A tryptophan on one of the helices of this target, an ABC transporter ATP-binding protein, is the most distinctive residue of the site. Its large ring offers a broad surface to pack against, and the starting design, a 92-residue minibinder with three helices, lies across it.

Target sequence: MTTPPSTPPPTPPSTPPPSHEALGDTPLLRVERLSVHYGGVVALDDVSFDVSEGTIVGLIGPNGAGKTTCLDALTGFQPATHGSVYFDTNDVTSLAPHRRARHGFVRTFQSLDLFDDLTVRQNLDVGAVTPTWRDTVLDALMPRRRHDAAVDEALELTGIASLAERHTLGLSNGQRHLVALARALVARPRLLLLDEPAAGLDENESATLAATLRRLPERGITVLLVEHDMSLVFGVCDRVHVLDLGRRIASGTAAEVRANPLVVDAYLGTGERHDEPEAAQ

Starting binder: GRKLSKKELKEMLDLAIEMLEAADEYNKEKNELADNGDIKGARKVYKKFKKKLKKFFKKLRKLFKDLDEESMQIKNNFEVVILRRFFKDSLF

Every structure and binding outcome here comes from computation, not experiment.

That tryptophan is W133, touched by the binder's I17, L20 and R85. The binder's third helix also runs along the target's F115, V126 and A140, while its tail loop reaches the target's F77, P97 and H98. Below, edited residues always belong to the binder, and the partners they touch belong to the target.

## Variant 1: K50→I + F78→L

Consider K50→I + F78→L. K50, in the second helix, forms a salt bridge with D113, and F78, in the third, packs against A140 and L141. Relative to the starting design, predicted affinity is neither raised nor lowered.

I50 has no stable partner, and L78 keeps only A140. Apparently neither the salt bridge nor the ring is essential. The starting design remains the running best.

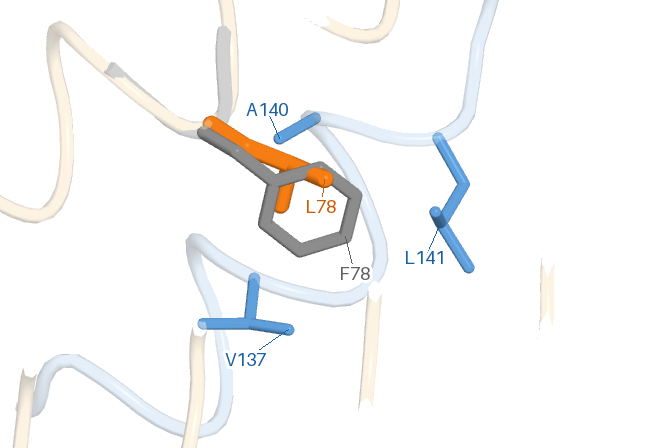
F78→L beside the target's V137, A140 and L141, with the old side chain gray, the new one orange and target residues blue. Dashes in these pictures mark polar contacts in a single prediction; the text counts only contacts that most of the models share.

## Variant 2: F87→Y + L91→F

F87 sits late in the third helix against F115 and V126, and L91, in the tail, touches P97 and H98. The F87→Y + L91→F substitution enhances predicted affinity for the target.

Y87 keeps both contacts and adds a hydrogen bond to D113. F91 also keeps its partners and reaches the target's F77. Each plausibly extends the interface without sacrificing packing, though their contributions can't be separated. This becomes the running best.

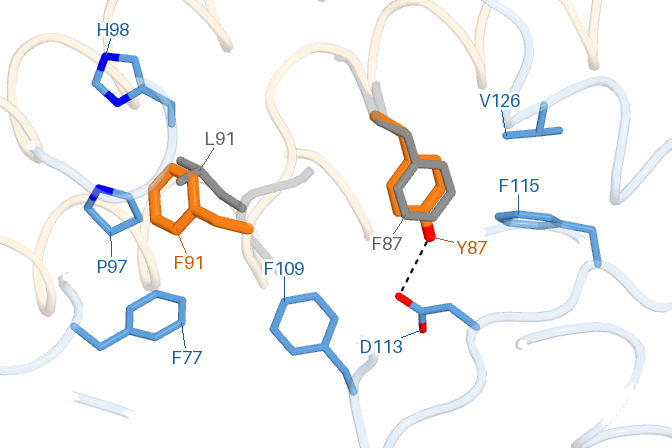
F87→Y and L91→F with the target's F77, P97, H98, D113, F115 and V126.

## Variant 3: L83→T + F91→Y

L83, in the third helix, rests on F115 and V126, while F91 contacts the target's F77, P97 and H98. Predicted affinity for the L83→T + F91→Y variant goes down.

Both new residues keep the same partners, but the binder's V80 loses V126, and its Y87 trades the D113 hydrogen bond for one to R183. Both edits bring hydroxyls to largely nonpolar surfaces, and threonine is smaller and less suited to helices than leucine, so either could be responsible. Neither is kept.

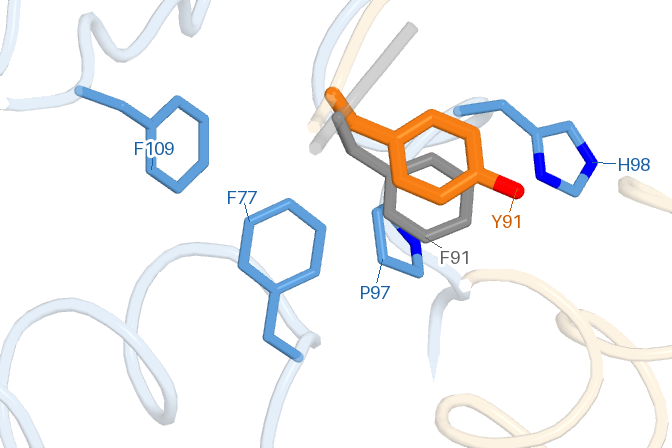
F91→Y among the target's F77, P97, H98 and F109.

## Variant 4: L9→V + N77→Y

Take L9→V + N77→Y. L9, in the first helix, only grazes L141. The binder's N77, in the third, packs on A140 and hydrogen-bonds to the backbone of A140 and M142. Against the running best, modelled affinity is essentially unchanged.

V9 stays peripheral. Y77 gives up the backbone bonds but hydrogen-bonds to D125 and lies against A140 and R146, perhaps an even exchange. The running best stands.

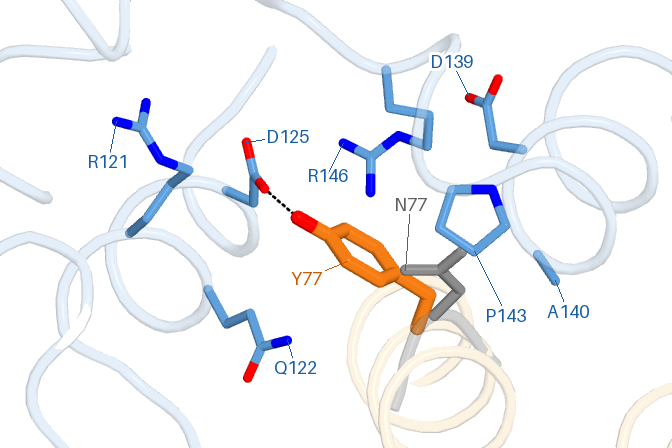
N77→Y near the target's D125, A140 and R146.

## Variant 5: V81→T + L83→P

In the third helix, V81 touches T136 and A140, and L83 covers F115 and V126. The V81→T + L83→P substitution reduces predicted affinity.

T81 keeps only T136. P83 retains its partners, but the binder's N76 loses L118 and its V80 loses V126. Proline lacks the backbone NH that a helix needs, so distortion is a likely cause, though the more polar T81 may contribute. Both edits are dropped.

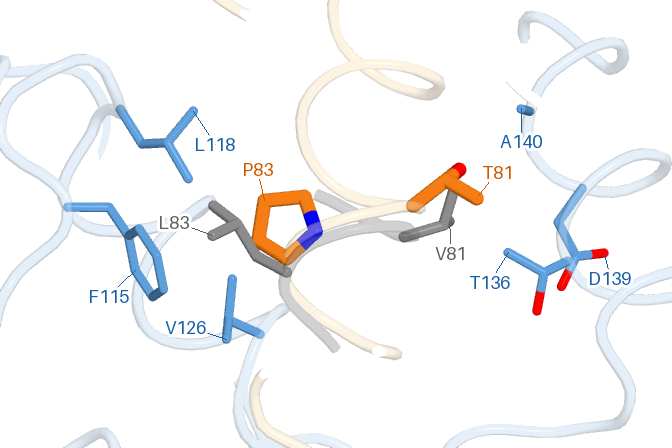
V81→T and L83→P facing the target's F115, V126, T136 and A140.

## Variant 6: D35→P + E79→L

D35, in the first helix, hydrogen-bonds to H98 and forms a salt bridge with R99. E79, in the third, sits near the similarly charged D117. Predicted affinity for D35→P + E79→L falls sharply.

P35 touches A96 and P97 but makes neither polar interaction, and the binder's I39 loses P97. L79 removes the repulsion and packs on L118, which looks harmless. I suspect the proline, which removes a complementary charge and may disturb its helix, but the edits aren't tested apart. Neither carries forward.

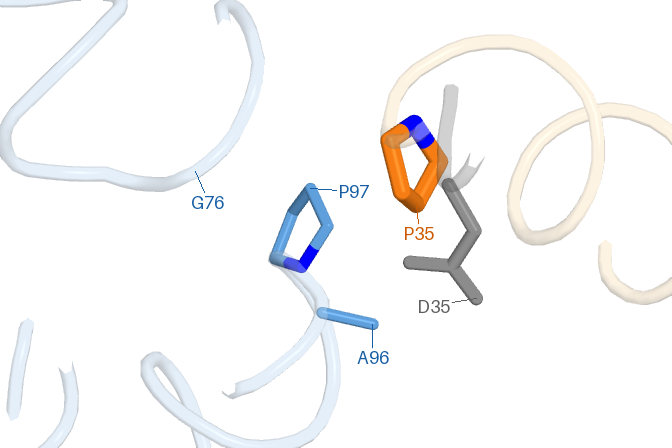
D35→P near the target's G76, A96 and P97, with the old binder laid onto the new pose.

## Variant 7: E79→D + D89→T

Consider E79→D + D89→T. E79 is the acid near D117, and D89, in the tail, touches H98 and pairs with R102. Predicted affinity moves neither up nor down from the running best.

The shorter D79 merely brushes L118, and T89 has no consistent contact. Either the salt bridge is worth little, or reduced repulsion offsets its loss. The edits are set aside.

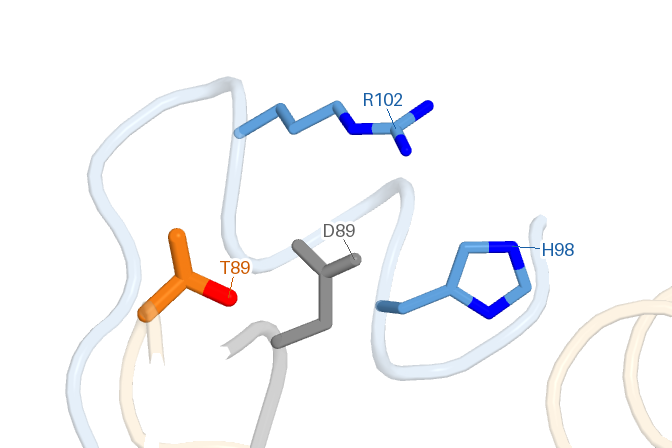
D89→T beside the target's H98 and R102.

## Variant 8: N77→A + F91→H

The binder's N77 bonds to the backbone of A140 and M142, and its F91 lies against the target's F77, P97 and H98. The N77→A + F91→H substitution is neutral for predicted affinity.

A77 simply packs on A140, again suggesting those backbone bonds are dispensable. H91 keeps the target's F77, touches T75, R100 and A101, and hydrogen-bonds to the backbone of T75 and F105. A polar ring seems acceptable here when it finds partners. The running best is unchanged.

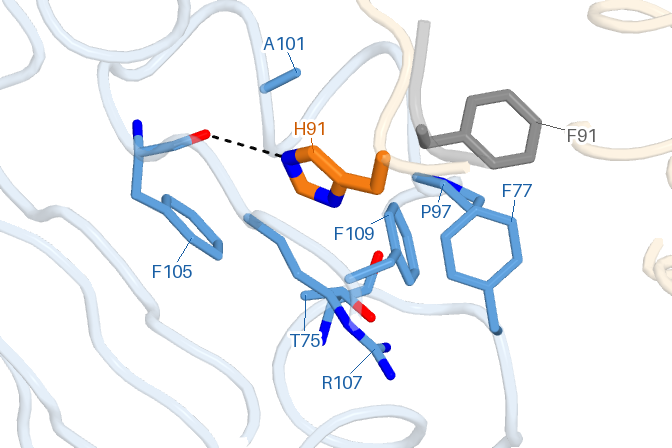
F91→H with the target's T75, F77, A101 and F105.

## Variant 9: N77→R + R85→F

Along with N77 and its backbone bonds, this variant changes R85, which leans on W133 from the third helix. Predicted affinity for N77→R + R85→F stays about the same.

R77 still packs on A140 and bonds to its backbone, and F85 still touches W133. Offering the tryptophan an aromatic neighbor brings no evident gain, possibly because arginine already packs adequately. Neither edit is adopted.

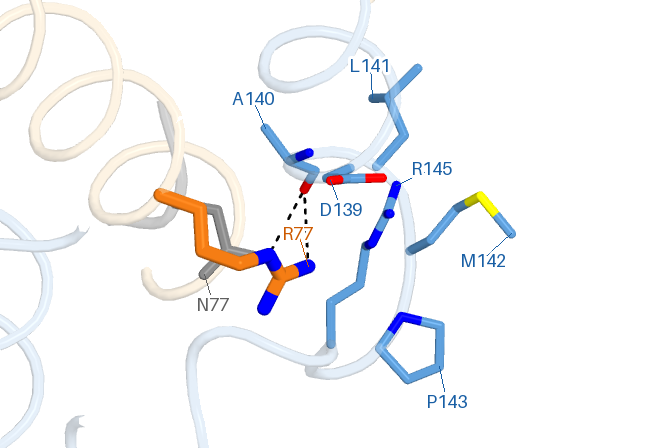
N77→R beside the target's A140, L141 and M142.

## Variant 10: L13→Q + R61→A

Take L13→Q + R61→A. L13, in the first helix, makes only glancing contact with V137, while R61, in the second, forms a salt bridge with D117. Computed affinity stays level with the running best.

Q13 now packs on V137, and A61 has no lasting contact. Exposed salt bridges compete with water, which may be why this one seems expendable. The running best holds.

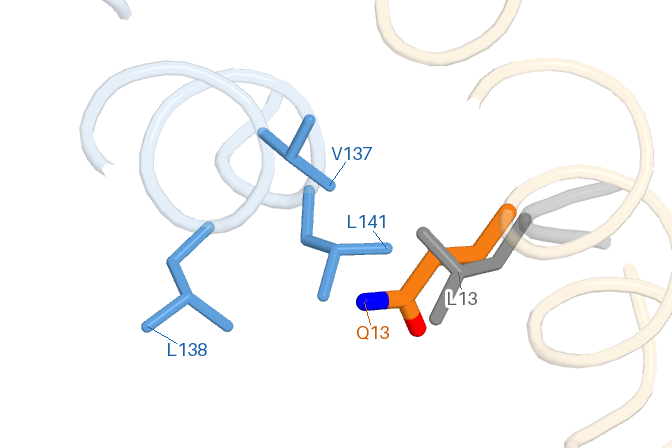
L13→Q next to the target's V137, L138 and L141.

## Variant 11: N76→H + L83→V + Y87→L

All three positions lie in the third helix. N76 touches L118 and Q122, L83 and Y87 share F115 and V126, and Y87 also bonds to D113. The N76→H + L83→V + Y87→L substitution lowers predicted affinity.

H76 keeps its partners and adds a hydrogen bond to Q122. V83 remains in contact, but L87 loses F115 and D113 and scarcely reaches V126. Shrinking two side chains over the same hydrophobic patch probably leaves it poorly covered. None of these edits is kept.

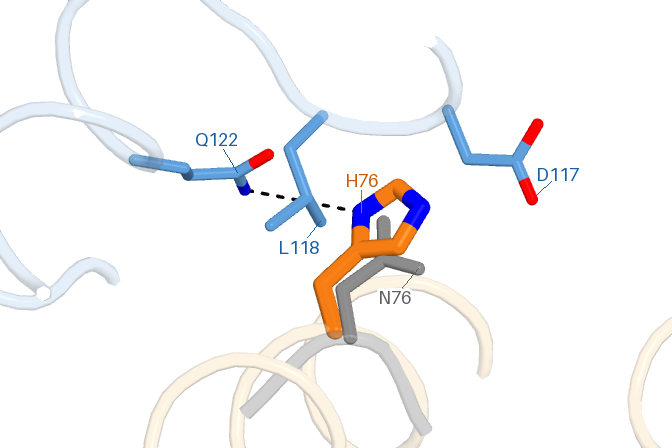
N76→H near the target's D117, L118 and Q122.

## Variant 12: F78→L + R85→E + S90→P

F78 packs against A140 and L141, R85 touches W133, and S90, in the tail, has no steady partner. Predicted affinity for the F78→L + R85→E + S90→P variant goes up.

L78 keeps A140, while the binder's L9 and L13 settle against L141. E85 still packs on W133 and gains a hydrogen bond to its backbone. P90 touches A101 and may stiffen the tail, where there is no helix to break. F78→L brought no gain alongside K50→I, which hints at the other two edits without isolating either. All three enter the new running best.

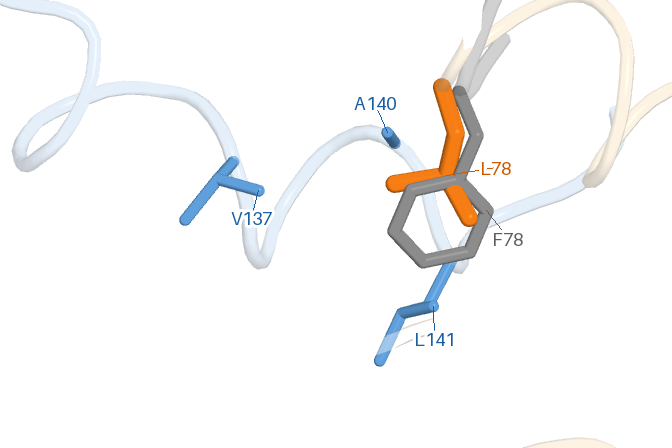
F78→L with the target's V137, A140 and L141.

## Variant 13: Q73→L + K75→R

Consider Q73→L + K75→R, early in the third helix. Q73 touches P143, and K75 has no regular contact. Relative to the running best, expected affinity is neither raised nor lowered.

L73 keeps P143 and adds R144, while R75 remains unengaged. The extra contact is probably too peripheral to matter, and neither edit carries forward.

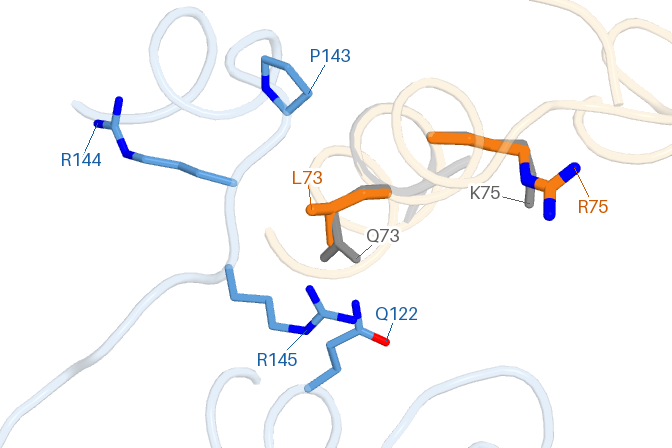
Q73→L and K75→R near the target's P143, R144 and R145.

## Variant 14: L9→F + F92→R

L9 now packs on L141, and the terminal F92 touches F109. The L9→F + F92→R substitution leaves predicted affinity about where it is.

F9 keeps L141. R92 lies against the target's F77 and F109 but approaches the positively charged R107, so added packing and repulsion may cancel. The running best stays.

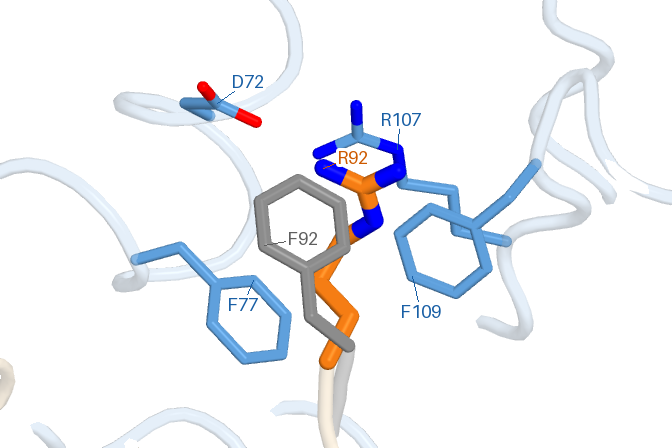
F92→R among the target's F77, R107 and F109.

## Variant 15: E70→H + Q73→L + I74→D

E70, Q73 and I74 all touch P143 from the start of the third helix, and I74 also packs on L141. Predicted affinity for E70→H + Q73→L + I74→D goes down.

All three lose P143. H70 has no stable partner, L73 just brushes Q122, and D74 hardly reaches A140. Since Q73→L was tolerated alongside K75→R, suspicion falls on the other two, especially the aspartate facing a nonpolar surface. The edits are discarded.

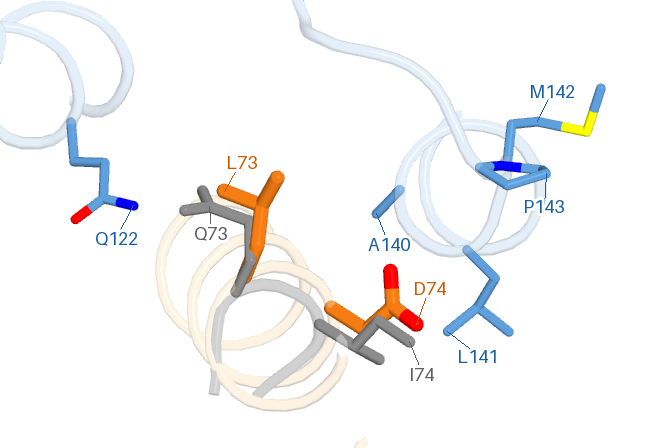
I74→D and Q73→L with the target's Q122, A140, L141 and P143.

## What the target wants

The best design overall is variant 12, which carries F78→L + R85→E + F87→Y + S90→P + L91→F. Its modelled interface is confident, and it is predicted to bind better than the start.

Final binder: GRKLSKKELKEMLDLAIEMLEAADEYNKEKNELADNGDIKGARKVYKKFKKKLKKFFKKLRKLFKDLDEESMQIKNNLEVVILREFYKDPFF

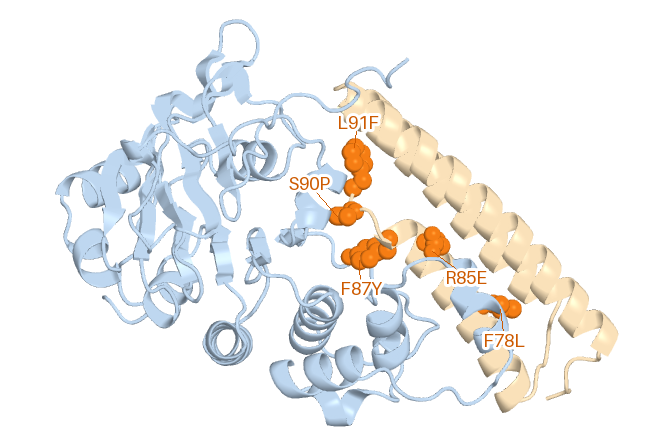
The final complex, with the target pale blue, the binder pale orange and side chains that differ from the start as orange spheres.

Edits were only tested in groups, so preferences at single positions are inferences. The predictions favor a well-packed third helix, with leucine at binder position 83 over the target's F115 and V126, an aromatic residue at 87, and a hydrophobic one at 74 against L141 and P143. Every variant replacing L83 is predicted to bind less well. Tyrosine is favored at 87, although its D113 hydrogen bond does not persist in the final model.

Around the target's W133, the favored design supplies nonpolar packing from I17 and L20 and hydrogen bonds from D24 and E85. Its tail has proline at 90 and an aromatic ring at 91 against the target's F77. The predictions also support keeping the binder's D35 opposite H98 and R99.

Binder position 77 accepts very different side chains, and the salt bridges from K50, R61 and D89 each appear dispensable. What the predictions disfavor is proline in the contacting helices, smaller residues over the target's F115 and V126, and an acid facing its L141 and P143.